The target is a thioesterase from Bacilli.

Target sequence: MDKTVIEIKGLYTLQPRFSDFDSYGIAHHGKYLYWLEEARFDFIRKYFGEDEEHSIHMYKFPLTNQYLKYIKSFKPECTVAIRYNLKGDLISNKFQFFYRLFDNKNQLCCKGMTTHVLLDDKGNLVKELPDVISERLIKIDFTQKNTKDAED

Starting minibinder sequence: QELDITEEEFAEAFKAATGKTLEDVEGEWAYFELENLDDEYVIYFQLMDYDEDSEEFTPISKPGVLRFRKQ

The two are predicted to dock like this:
């Protein structure tokens, strides 16, 4: 393997319903944590959800740390665009998502960062990324950089 | 059995735990941990300083805790 760091960009868009600001039983700024989680699920579903190999189900990808920086409140009924950047070190198994949350006027309203570990099916830390995961991540990173440039 | 907390109730609990209003922490990083238990949500939080050069967070406040019963 001649690549040890990957960066994968993505976009997740959601349209909170008016009730979503009041429906969780927690305050509005806490709701961003749920939106970050939705973006991560979208990433997993997009790149690993159609995997024929069941080995991905043998791993857990729990959140270890979560940070937010509130910049500007979202207005009700606003479209939320979450631009995320997954940065991974395939040697140390350090994975971070960075998030930028924008309103429908493309104004930055919130930044986020989450860190994650990989566990096997017994709950133990994985010391080395399985090839099925690392090769997939490298391929996604390579494809994004070549496809995006070609389509501009 | 159902508990719903309003934004105002959260703000009051946040101020009681941290000594700060939500407006006071606008533009600052904060650590958050959300536990989704059978009958409640628990939010742990702590204000953080972020160093963009080292990409490390360090605490700048005591940790706080908020509990909400589910509806």
């Amino acid at each position: 393997m001649d690549k040890t760091v990957i960066e994968i960009k993505g976009l997740y868009t959601l349209q909170p319903r008016f009730s979503d600001f009041d429906s969780y039983g927690i305050a509005h700024h806490g709701k961003y944590l749920y939106w970050l989680e939705e973006a991560r699920f979208d990433f997993i579903r997009k790149y690993f959800g159609e995997d024929e190999e069941h080995s991905i189900h043998m791993y857990k990808f729990p959140l270890t740390n979560q940070y937010l920086k509130y910049i500007k409140s979202f207005k009700p009924e606003c479209t939320v665009a979450i631009r995320y950047n997954l940065k991974g070190d395939l040697i140390s198994n350090k994975f971070q998502f960075f998030y930028r949350l924008f309103d429908n006027k493309n104004q930055l309203c919130c930044k986020g960062m989450t860190t994650h570990v990989l566990l096997d099916d017994k709950g133990n830390l994985v010391k080395e990324l399985p090839d099925v995961i690392s090769e997939r991540l490298i391929k996604i990173d390579f494809t994004q950089k070549n496809t995006k440039d070609a389509e501009d | 059995q159902e508990l719903d907390i309003t934004e105002e109730e959260f703000a009051e609990a946040f101020k009681a735990a941290t000594g700060k209003t939500l407006e006071d922490v606008e533009g600052e990083w904060a650590y958050f941990e959300l536990e989704n238990l059978d009958d409640e949500y628990v939010i742990y939080f702590q204000l953080m300083d972020y160093d963009e050069d080292s990409e490390e967070f360090t605490p700048i406040s005591k940790p706080g805790v908020l509990r909400f019963r589910k509806q």

Structures and effects on binding are all computed, so they are plausible estimates rather than measurements.

What does F57Y do in the binder's third strand?

Prediction: The calculation disfavors it. F57 packs against target Y67 and M113, whereas the mutant has no reliable pose. The added hydroxyl may suit this largely nonpolar spot poorly.

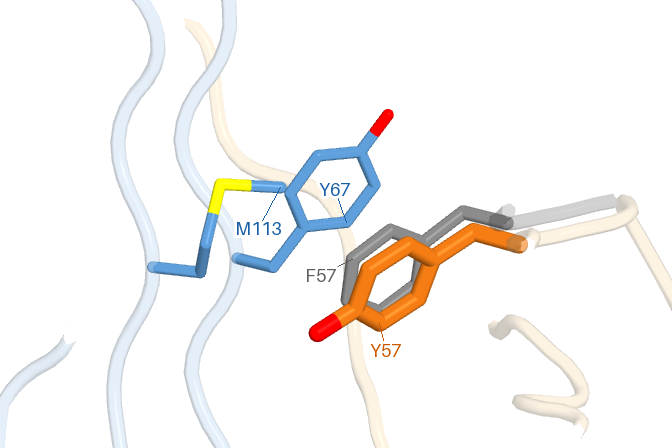
F57Y beside target Y67 and M113, with the old side chain gray, the new one orange and target residues blue. Each close-up shows one of several predicted models, with close polar atoms joined by dashes; some don't hold up in repeat predictions, and the text doesn't count them.

How does D4E fare in the binder's N-terminal loop?

Prediction: Essentially no change. D4 has no lasting contact with the target, and the longer glutamate only grazes target Y24. The starting sequence remains the working design.

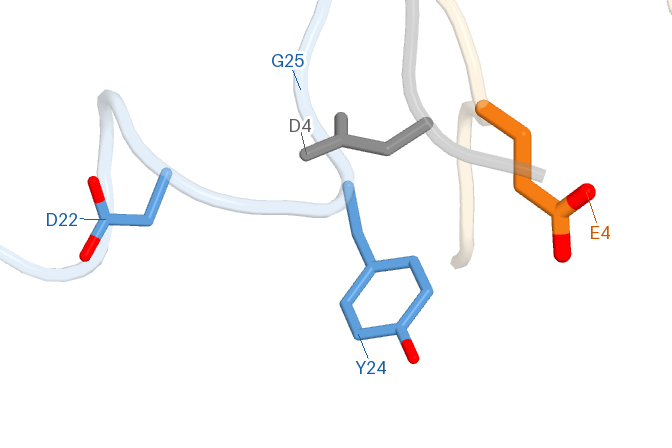
D4E with target D22, Y24 and G25.

What about a hydrophobic residue there, D4I?

Prediction: This is also neutral. Isoleucine merely brushes target G25. Position 4 seems too peripheral for either mutation to matter.

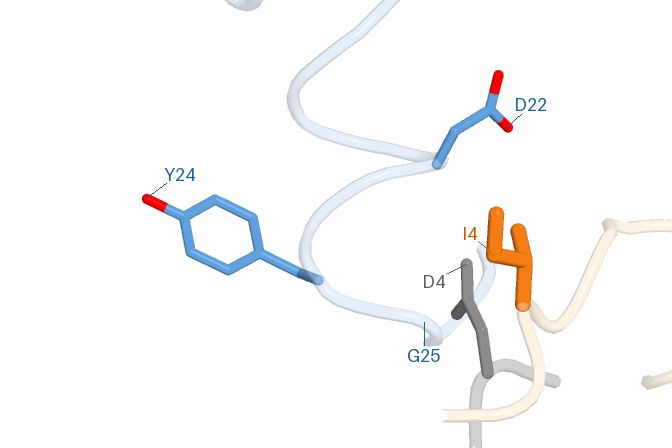
D4I with target D22, Y24 and G25.

What happens with W29F, in the loop before the binder's first strand?

Prediction: A large loss is predicted. W29 lies against target Y67, L68, K69, K111 and G112, and with phenylalanine the binder cannot be placed confidently. The smaller ring probably cannot cover the same broad surface.

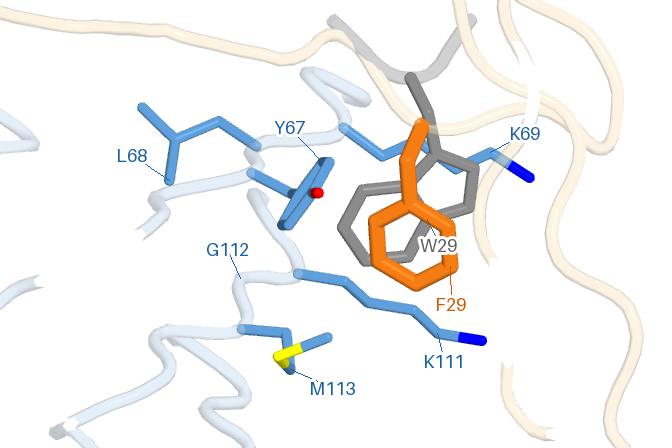
W29F with target Y67, L68, K69, K111, G112 and M113.

How does the neighboring mutation E28A affect the design?

Prediction: The calculation is indifferent. Glutamate and alanine both just skim target L68, K69 and Y70, so the acidic side chain appears to add little.

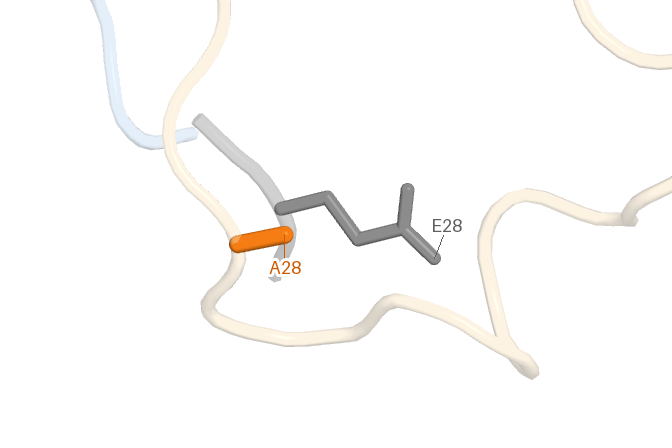
E28A, with no target residue near enough to draw.

What follows from F32G in the binder's first strand?

Prediction: The result is about level. F32 packs on target L33, L68 and Y70, while its backbone hydrogen-bonds to target Q66. Glycine gives up the packing but keeps the backbone pairing and adds hydrogen bonding to Q66. The pose shifts, bringing binder L22 against target I26 and binder E2 near the like-charged target D20. The rearrangement may offset the missing ring. The working design keeps F32.

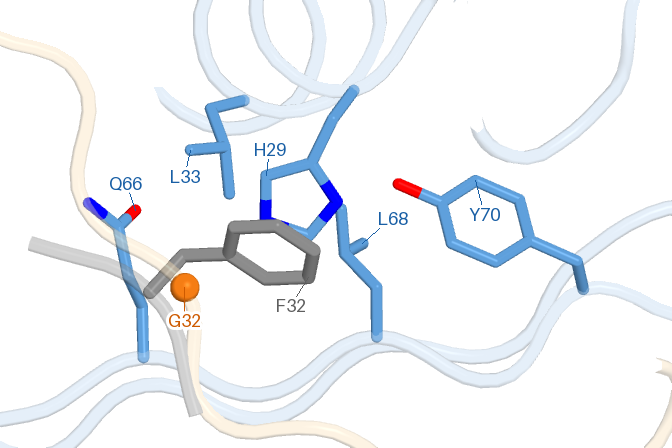
F32G with target H29, L33, Q66, L68 and Y70.

What does E26I do in the loop leading to that strand?

Prediction: It is favored. Glutamate makes only glancing contact with target Y70, I71 and K72, but isoleucine packs against I71, and binder F32 gains contact with target H29. Pairing two branched nonpolar side chains plausibly explains the gain. E26I enters the working design.

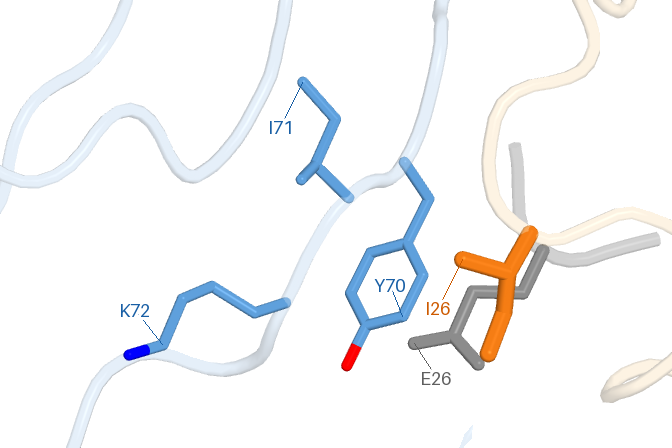
E26I with target Y70, I71 and K72.

How does K20L fare in the loop after the binder's first helix?

Prediction: A gain is predicted, and K20L is carried forward. Neither side chain holds a contact with the target. The pose shifts, and binder Y31 loses its packing on target N65, so the contacts do not explain the improvement.

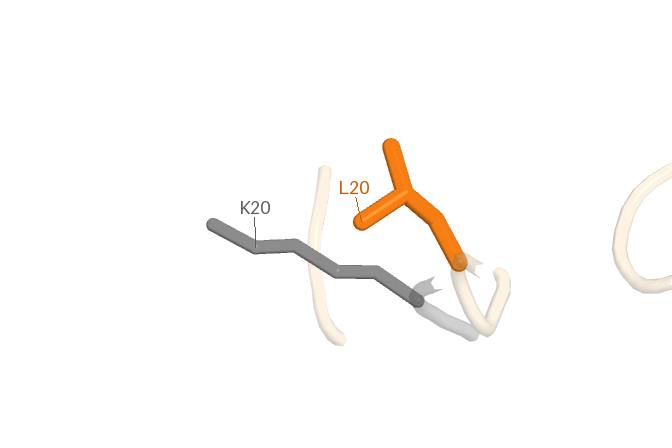
K20L, with no target residue near enough to draw.

What happens when F57R puts a charge in the third strand?

Prediction: This mutant is disfavored. Arginine packs on and hydrogen-bonds to target Y67 but lacks the contact with M113. In the shifted pose, binder E52 forms a salt bridge with target K111, while binder W29 leaves target F98 and binder F32 leaves target L33. Together with F57Y, this suggests that the site prefers a wholly nonpolar ring.

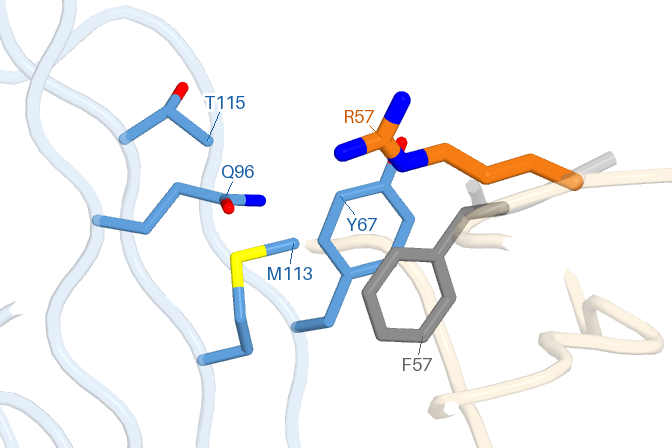
F57R with target Y67, Q96, M113 and T115.

What comes of A17E+E33F, in the binder's first helix and first strand?

Prediction: The pair gives a large predicted gain and joins the working design. Position 17 has no lasting target contact before or after. E33 has none either, but F33 packs against target L63, T64 and N65. The pose also shifts, with binder E2 forming salt bridges to target R17 and K31 and packing on target Y34. The ring may usefully extend the interface along the target strand, but neither mutation is tested alone, so the credit cannot be divided.

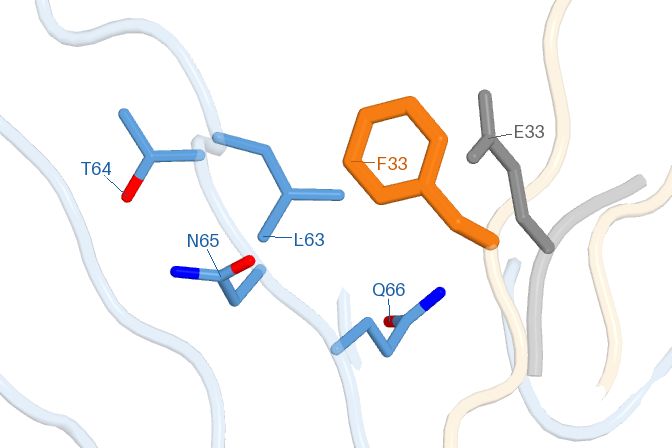
E33F with target L63, T64, N65 and Q66.

How does E7R+W29F, in the first helix and the loop before the first strand, compare?

Prediction: The calculation strongly disfavors it. Binder E7 packs on and hydrogen-bonds with target H28 and H29, whereas arginine rests on target Y24 instead. Binder F29 keeps target L68, K69 and K111 but misses Y67 and G112. Binder F10 and L22 also lose target H29, and binder F32 loses target Y70. W29F alone already gives a large loss in the starting design, so the share due to E7R is unclear.

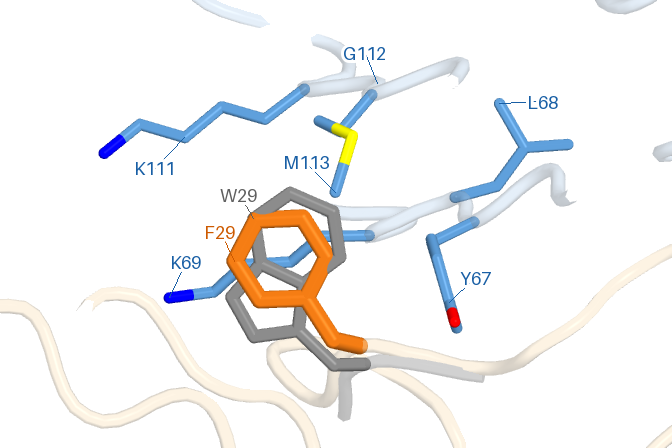
W29F in the double mutant, with target Y67, L68, K69, K111, G112 and M113.

What does W29D+Y31A do at the start of the first strand?

Prediction: It produces a large predicted loss. Binder W29 covers the patch around target Y67 and K111, and binder Y31 packs on target N65 and Y67. Without the two aromatics, no dependable pose emerges. Aspartate might seem a match for the target's lysines, but it supplies little packing surface. The two effects cannot be separated.

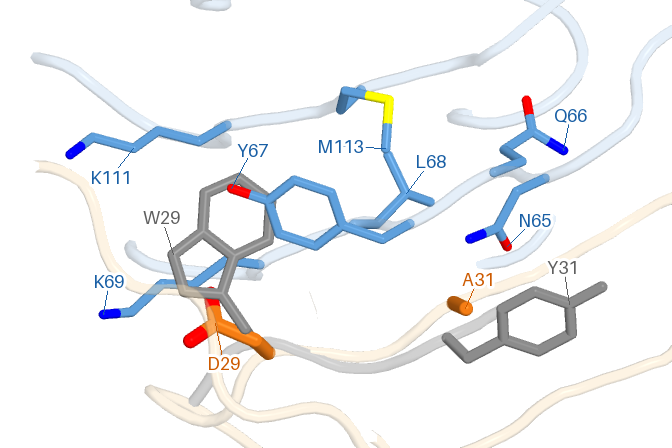
W29D+Y31A with target N65, Q66, Y67, L68, K69, K111 and M113.

How does E7L+W29Y fare?

Prediction: This pair is heavily disfavored. Leucine cannot make the side-chain hydrogen bonds of E7 and packs on target D22 and I26 instead. Binder Y29 reaches only target L68 and K69. The binder's N-terminus gains contacts with target S19, G30 and H28, but binder E2 and L3 lose interactions with target Y34, and binder F32 loses target Y70. Either mutation may contribute, though the result fits a need for tryptophan's larger ring.

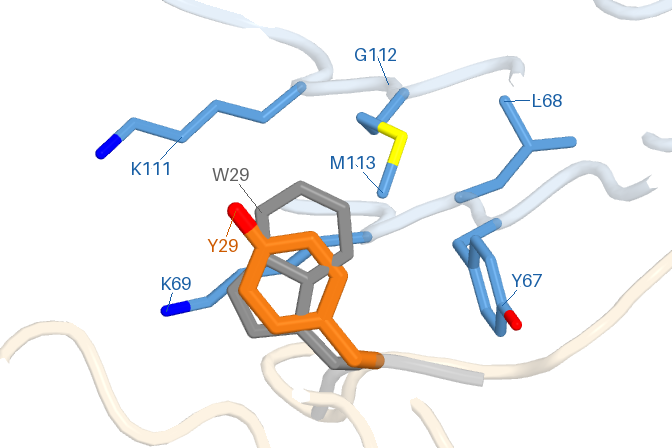
W29Y with target Y67, L68, K69, K111, G112 and M113.

What is the effect of L3E in the N-terminal loop?

Prediction: The predicted loss is large. Binder L3 packs on target Y34, and its backbone hydrogen-bonds to target K31 and Y34. Glutamate keeps no stable contact, and neighboring E2 loses its salt bridges and packing. Binder F10 gains only a contact with target I26. Leucine probably anchors the tail so that its polar interactions can form.

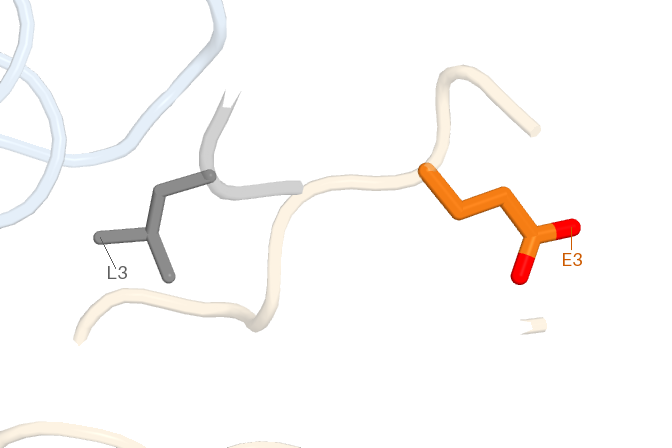
L3E, with the old binder laid onto the new pose and no target residue near enough to draw.

What happens with F32L in the first strand?

Prediction: It is strongly disfavored. Leucine retains packing on target L33 and L68 and backbone pairing with Q66, but loses Y70 and some hydrogen bonding to Q66. Binder L3 gains target G30, while binder F33 comes away from target L63, T64 and N65. F32 may help seat its neighbor, a role it could not have had in the neutral F32G mutant, which lacks F33.

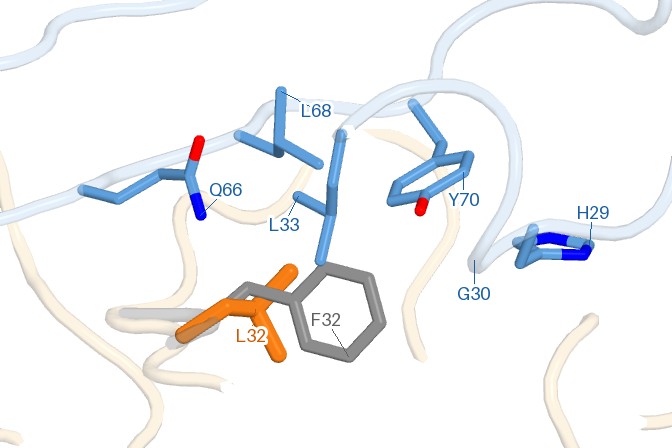
F32L with target H29, G30, L33, Q66, L68 and Y70.

And what about F32H?

Prediction: Again the calculation gives a large loss. Histidine keeps target L68, Y70 and the backbone pairing with Q66, but loses L33 and some hydrogen bonding to Q66. Binder F10 leaves target H29 and binder F33 leaves target T64, although the backbone of binder Q1 gains a hydrogen bond to target Y34. In this pose, a smaller, more polar ring seems unable to fill the site.

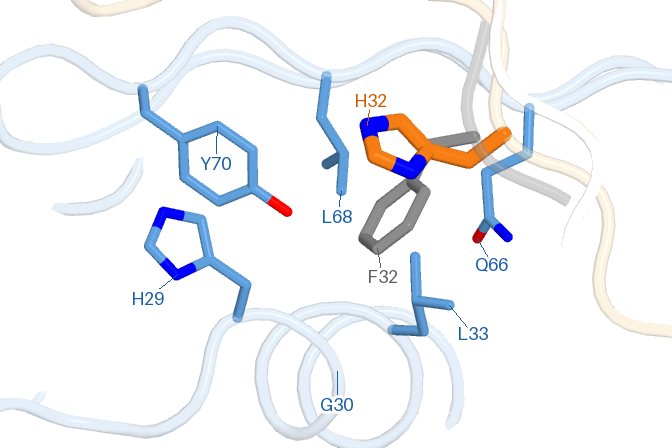
F32H with target H29, G30, L33, Q66, L68 and Y70.

The best design overall is A17E+K20L+E26I+E33F, which the calculation strongly favors over the start and models with a confident interface.

Final sequence: QELDITEEEFAEAFKAETGLTLEDVIGEWAYFFLENLDDEYVIYFQLMDYDEDSEEFTPISKPGVLRFRKQ

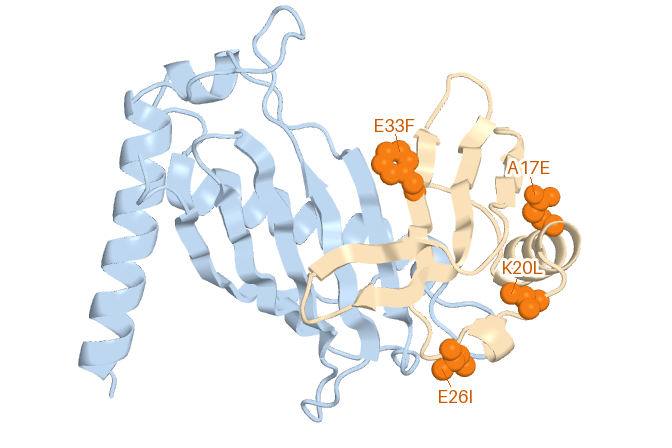
The final complex, with the target pale blue, the binder pale orange and side chains that differ from the start as orange spheres.

The predictions favor a binder whose G27, A30 and F32 pair backbone to backbone with target Y70, L68 and Q66, with large nonpolar side chains alongside. They favor tryptophan at binder position 29 against target Y67 to K69, K111 and G112, phenylalanine at 57 against target Y67 and M113, and isoleucine at 26 against target I71. In the final pose, binder position 32 prefers phenylalanine, spanning target L33, L68 and Y70. Binder F33, introduced together with E17, extends the packing to target L63 to N65.

At the N-terminus, the predictions favor binder L3 against target Y34, with E2 beside it meeting target R17 and K31. Binder E7 at target H28 and H29, and binder Y31 at target N65 and Y67, look worth keeping, though neither is mutated alone. Binder L20 is favored without an evident contact, while positions 4 and 28 tolerate the mutations tried. The changes to avoid, by these calculations, are a smaller residue at binder position 29, a polar group at 57, an acid at 3, and leucine or histidine at 32.